Mutating a minibinder against a CRM domain-containing protein

The target was a CRM domain-containing protein from Thermofilaceae.

Target sequence: MRGGSRLRKLLRLPQGFITARTTSQTMSSSVFQRKDVPVVNVGKKGLDEGVIEEINNILESRGIVKVKLLKNFRETYGLSPEEVAVIISQRLGAEILGVRGFVIAFRKRRAA

Starting binder sequence: PEERVRRIRRLLRRFLREARELGGDAEPFVRLILEQAPVLSEEAVEELIEHYRRRIEARRRRREAAEGAAAQ

Modelled complex:
Amino acid sequence: MRGGSRLRKLLRLPQGFITARTTSQTMSSSVFQRKDVPVVNVGKKGLDEGVIEEINNILESRGIVKVKLLKNFRETYGLSPEEVAVIISQRLGAEILGVRGFVIAFRKRRAA
Amino acid sequence: PEERVRRIRRLLRRFLREARELGGDAEPFVRLILEQAPVLSEEAVEELIEHYRRRIEARRRRREAAEGAAAQ
């Protein structure tokens, strides 16, 4: 594995999701099934300031968000959801919870 | 500090040339990453480039295989 696996390390889900049935960590893999998690759609305008601000506002108010990459985004930019997850995580300081299909889940990073 | 962004621009410019040689169109990818360069670490950019390069290479191999089959 000569370099391609480094991006996978950056996208690795936080450990600890299995530790308790009632904590938000236990719900990380189930975040994609929850209907109460807000969803931000990303289209051909890409990761413009409006989309980034919307994602950030939801993270600040709710602590959690799903980002869905629409078909026109994927066709316009050719980015994978894993690549987009890294970009958004770096830009907002958000924790990546995971990727399912073309949906990425983020959590607000805790202050250290 | 701004030397990191300059190095990132150099990496992206080099990758754009490499992608063209592989028959891929990386201009939308490079443009989007370049817009994000001030907030991206150099390591993150290197990982993004490598991940994208592997996807282009896989597409090239599939294209070459299909052309070989059509020639038969």

Every structure and binding outcome here comes from prediction, and none from measurement.

The first mutant carried V39L, in the binder's second helix, where Val39 rested against the target's Arg91. It was predicted to be tolerated, with little change. Leucine kept that contact, and the binder's Tyr52 settled against the target's Glu83, to no clear benefit.

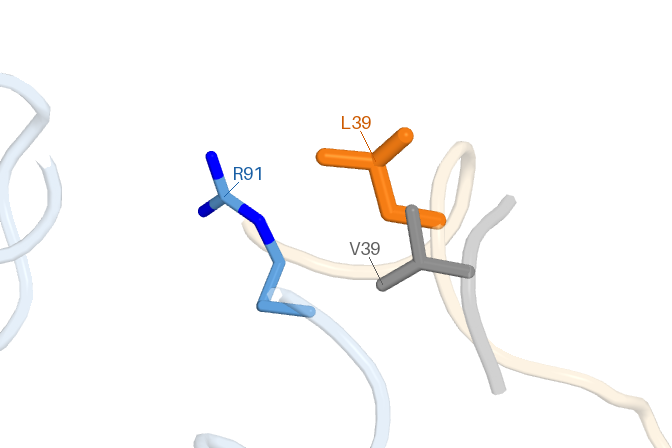
V39L beside the target's Arg91, with the old side chain gray, the new one orange and target residues blue. Each close-up shows one of several predicted models, with close polar atoms joined by dashes; the text counts only contacts that most of the models share.

F29I, in the same helix, replaced a phenylalanine lying against the target's Leu79. It was computed to be strongly unfavorable. No reliable complex emerged, perhaps because a branched side chain could not reproduce the ring's fit.

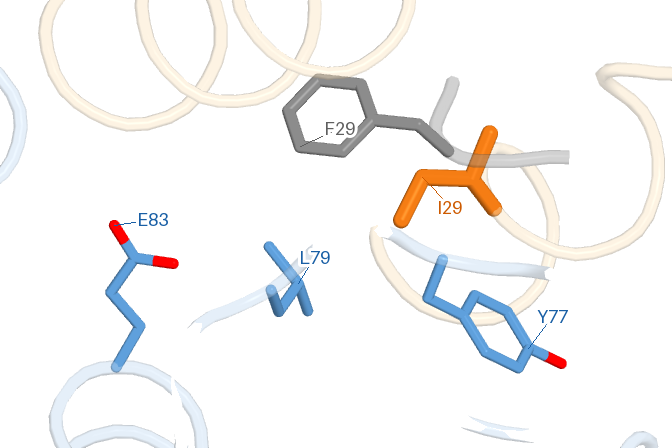
F29I with the target's Tyr77, Leu79 and Glu83.

Next came S41L, at a binder loop residue with a backbone hydrogen bond to the target's Gln90. The prediction was that it would be damaging. Leucine touched Gln90 without making that bond, so it may have disturbed the loop's shape.

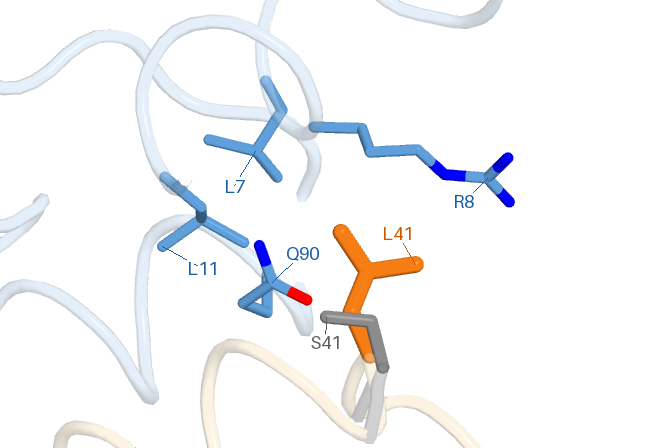
S41L near the target's Leu7 and Gln90, with the old binder laid onto the new pose.

L40M, R54L and R55Q were made together. The binder's Leu40 had touched the target's Gln90, while Arg54 had no lasting partner. Arg55, in the binder's third helix, had formed a salt bridge with the target's Glu83, hydrogen bonded to the Gly78 backbone and leaned on Ser80. This combination was predicted to be severely damaging. Its placement was uncertain, and although losing the salt bridge was a plausible cause, the mutations could not be separated.

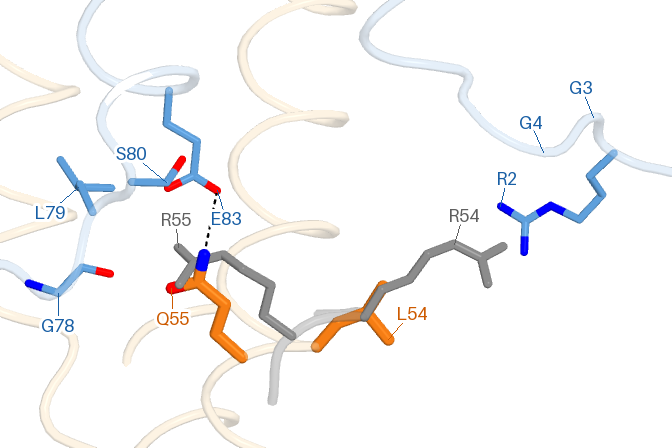
R55Q and R54L with target residues including Gly78, Ser80 and Glu83.

Another mutant combined I33Y, V39W and R55H. The binder's Ile33 had sat against the target's Ile87, Val39 against Arg91, and Arg55 had paired with Glu83. The computed effect was highly unfavorable. The binder found no dependable position, which could reflect crowding by the larger rings, the loss of arginine, or both.

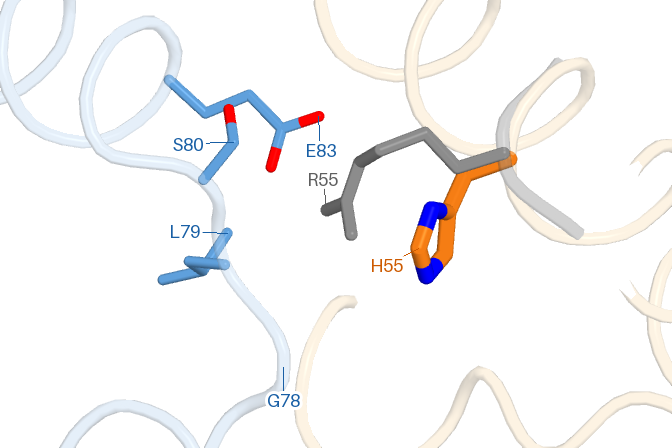
R55H near the target's Gly78, Ser80 and Glu83, with the mutant laid onto the earlier pose.

S41Y, E47D and E50L followed. The binder's Ser41 had bonded to the target's Gln90, and Glu50 had no consistent contact. Its Glu47 had lain against the target's Arg6, Leu7 and Leu10, hydrogen bonding to the Leu7 backbone. Together these were predicted to be damaging. The arrangement became uncertain, and no single mutation could be blamed.

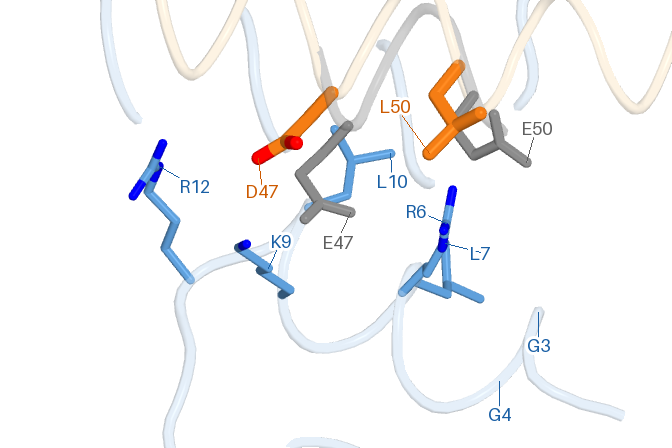
E47D and E50L with target residues including Arg6, Leu7 and Leu10.

V39E, L40F and A44K changed the binder residues facing the target's Arg91, for Val39, and Gln90, for Leu40 and Ala44. The set was computed to be unfavorable. The binder docked differently, with Glu39 grazing the target's Ile87 and Gln90, Phe40 meeting Leu79 and Ile87, and Lys44 forming a salt bridge with Glu83. These contacts apparently did not make up for the original arrangement.

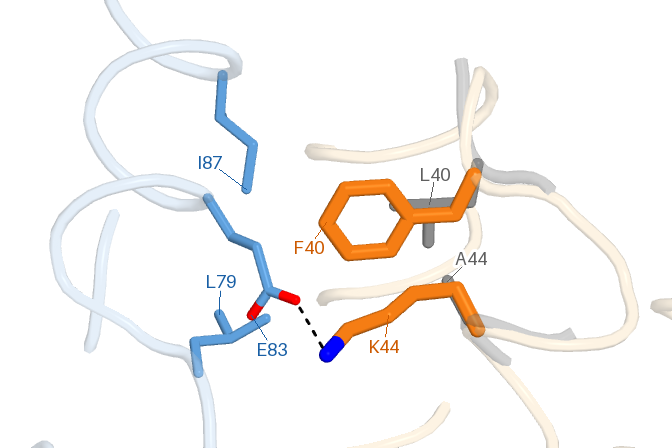
L40F and A44K with the target's Leu79, Glu83 and Ile87, the old binder laid onto the new pose.

F29H returned to the binder's ring on the target's Leu79. Prediction marked it as very damaging. No trustworthy complex formed, possibly because histidine is too small and polar for this hydrophobic neighbor.

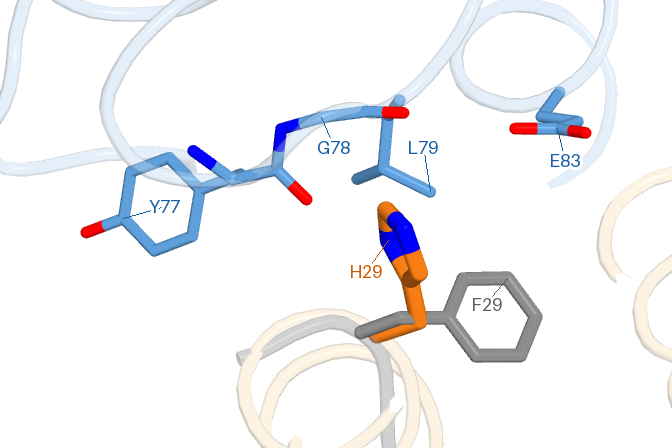
F29H near the target's Tyr77 and Leu79, with the mutant laid onto the earlier pose.

R55A changed only the binder's arginine that met the target's Gly78, Ser80 and Glu83. It was computed to be strongly unfavorable. The binder could no longer be placed reliably, suggesting that it needed arginine's reach and positive charge, which glutamine and histidine would also have supplied poorly.

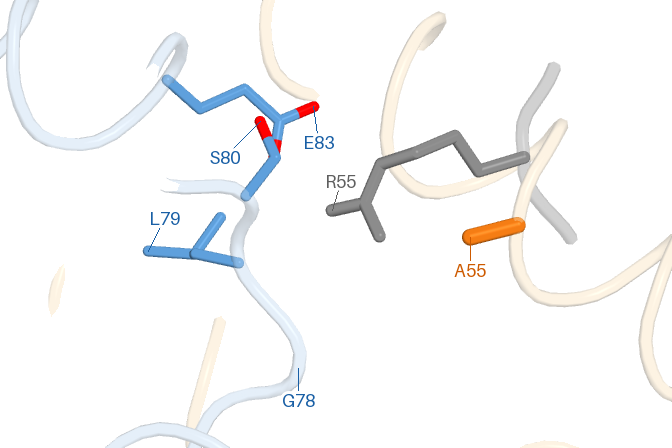
R55A with the target's Gly78, Leu79, Ser80 and Glu83.

E47K reversed the binder's charge beside the target's Arg6, Leu7 and Leu10. This was predicted to be damaging. The docking was left in doubt, and repulsion between lysine and Arg6 was one possible reason.

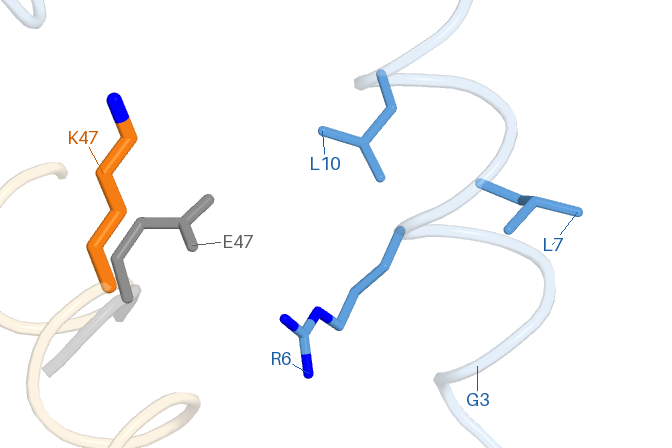
E47K with the target's Gly3, Arg6, Leu7 and Leu10.

F29Y added a hydroxyl to the binder's ring against the target's Leu79. The result was computed to be highly unfavorable, and no convincing complex appeared. Taken with isoleucine and histidine, this suggested a site sensitive to both shape and polarity.

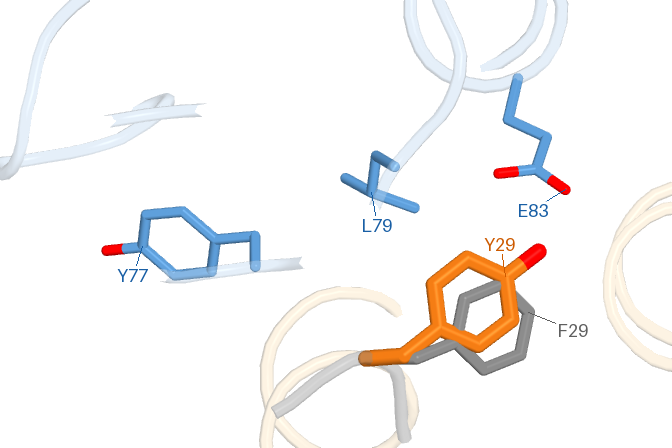
F29Y with the target's Tyr77, Leu79 and Glu83.

V39S put a small polar residue where the binder's valine touched the target's Arg91. It was predicted to be strongly advantageous, and became the best design so far. Serine still touched Arg91, and the binder's Tyr52 settled against the target's Glu83. V39L had produced the same contacts without the gain, so they did not explain it.

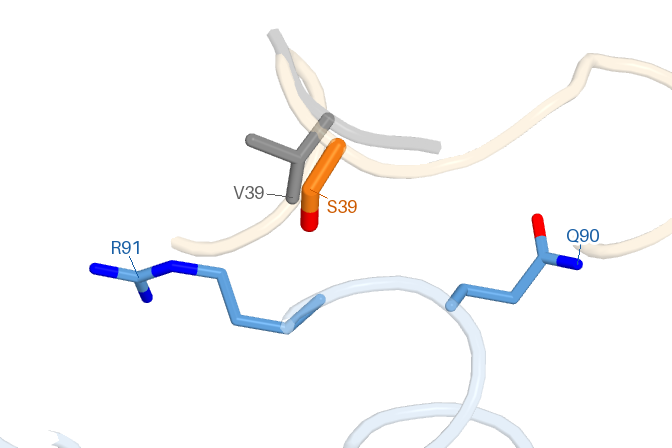
V39S with the target's Gln90 and Arg91.

With Ser39 carried forward, H51F replaced a third-helix histidine that touched the target's Leu7 and Glu83 and hydrogen bonded to the latter. It was predicted to be severely damaging. The binder lost any well-defined placement, probably because phenylalanine offers a carboxylate no hydrogen bond.

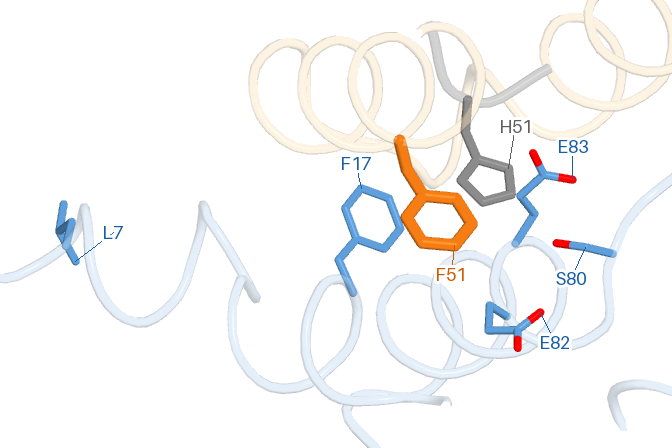
H51F with target residues including Leu7, Glu82 and Glu83.

L32F enlarged a second-helix residue lying against the target's Tyr77 and Leu79. In the prediction it was tolerated, about level with the best design so far, and it was not kept. The ring also reached the target's Leu47, Phe73 and Ile87, but the binder's Gln36 lost a hydrogen bond to the Leu47 backbone. Gain and loss may have cancelled.

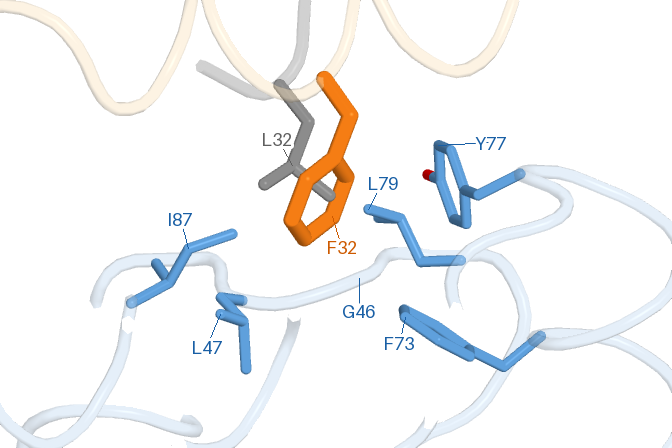
L32F among the target's Leu47, Phe73, Tyr77, Leu79 and Ile87.

L48G removed a binder side chain resting on the target's Glu83, Val86 and Ile87. This was computed to be very unfavorable. No reliable complex remained, likely because glycine both leaves a gap and destabilizes helices.

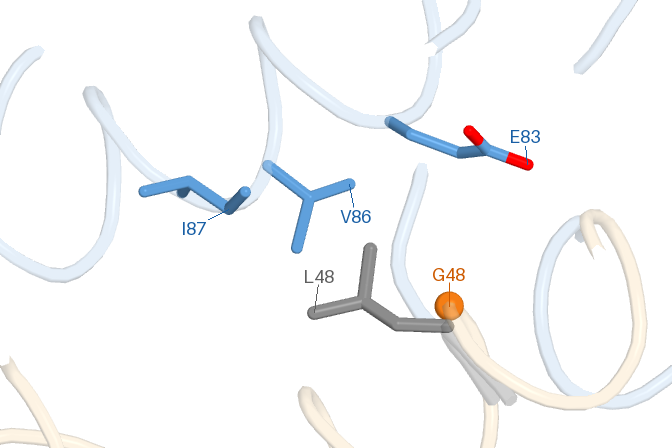
L48G near the target's Glu83, Val86 and Ile87, with the mutant laid onto the earlier pose.

L32Y revisited the binder's leucine against the target's Tyr77 and Leu79. Its predicted effect was severely damaging. Tyrosine touched the target's Leu47, Tyr77, Leu79 and Ile87 and bonded to the Leu47 backbone, while the binder's Gln36 lost its own bond there. Since phenylalanine had cost that bond too, the likelier problem was fitting a hydroxyl into a hydrophobic pocket.

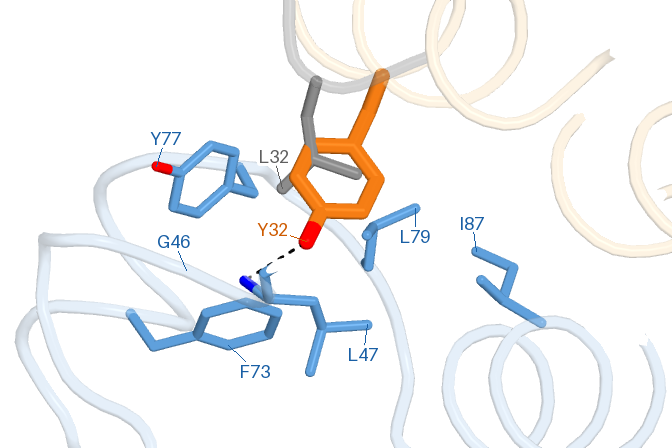
L32Y among the target's Leu47, Phe73, Tyr77, Leu79 and Ile87.

Y52H altered a third-helix residue that touched the target's Glu83 and made a backbone hydrogen bond with it. The mutation was computed to be favorable, giving a new best design so far. Histidine kept those contacts and added a side-chain hydrogen bond to Glu83, plausibly the source of the gain.

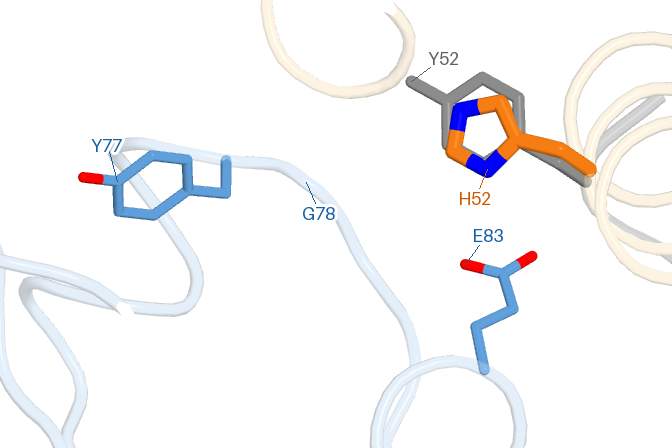
Y52H with the target's Tyr77, Gly78 and Glu83.

P28G, S39F and E47V were added to the design carrying Ser39 and His52. The binder's Pro28 had touched the target's Tyr77, Ser39 touched Arg91, and Glu47 by now lay against Phe17. The combination was predicted to be advantageous and was kept. Gly28 only brushed the target's Thr76 and Tyr77, Phe39 rested on Arg91, and Val47 had no lasting contact. The binder's Phe29 gained a backbone-to-backbone hydrogen bond with Tyr77 and its Leu40 reached Ile87, while Ser41 lost its bond to Gln90. Removing proline may have freed the neighboring backbone, but no mutation could be credited alone.

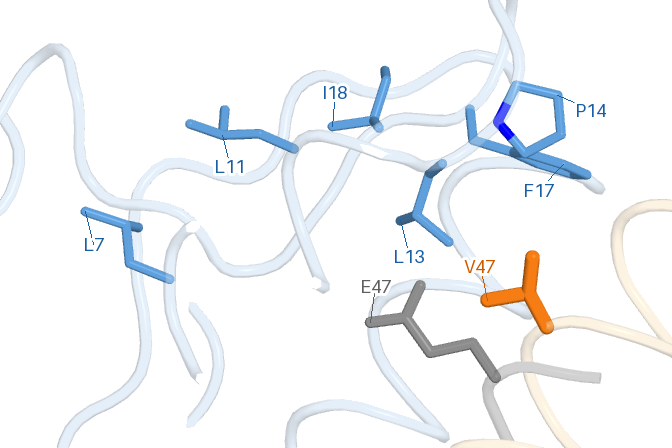
E47V with target residues including Leu7, Pro14 and Phe17.

That mutant was the best overall, differing from the start by P28G, V39F, E47V and Y52H. Its changes were computed to be strongly favorable as a whole, and its interface was predicted with confidence.

Final binder sequence: PEERVRRIRRLLRRFLREARELGGDAEGFVRLILEQAPFLSEEAVEVLIEHHRRRIEARRRRREAAEGAAAQ

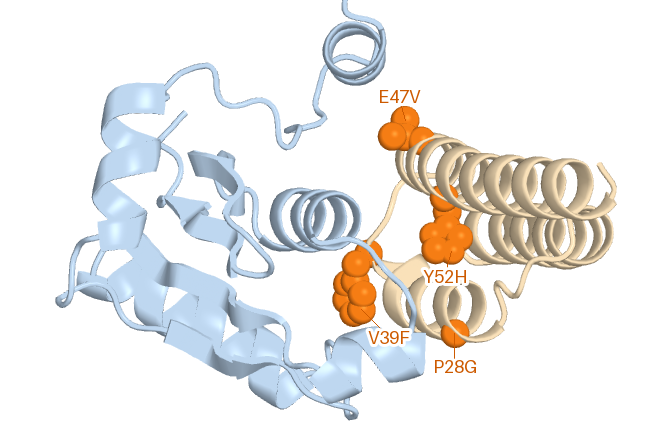
The final complex, with the target pale blue, the binder pale orange and the changed side chains as orange spheres.

So what did this target want? The predictions favored hydrophobic cover for its Leu47, Phe73, Tyr77, Leu79, Val86 and Ile87, supplied by the binder's Phe29, Leu32, Ile33, Leu40 and Leu48. Position 29 accepted none of the replacements for phenylalanine, while 32 took leucine or phenylalanine. Around the target's Glu83, they favored arginine at binder position 55 and hydrogen-bonding histidines at 51 and 52. The binder's Gln36 added bonds to the target's Arg91 and Leu47 backbone, though it was never mutated. Position 39 was more permissive, with serine the best single change and phenylalanine present in the final design.

The predictions argued against tyrosine at binder positions 29 and 32, leucine at 41, lysine at 47, glycine at 48, and removing the polar partners of the target's Glu83.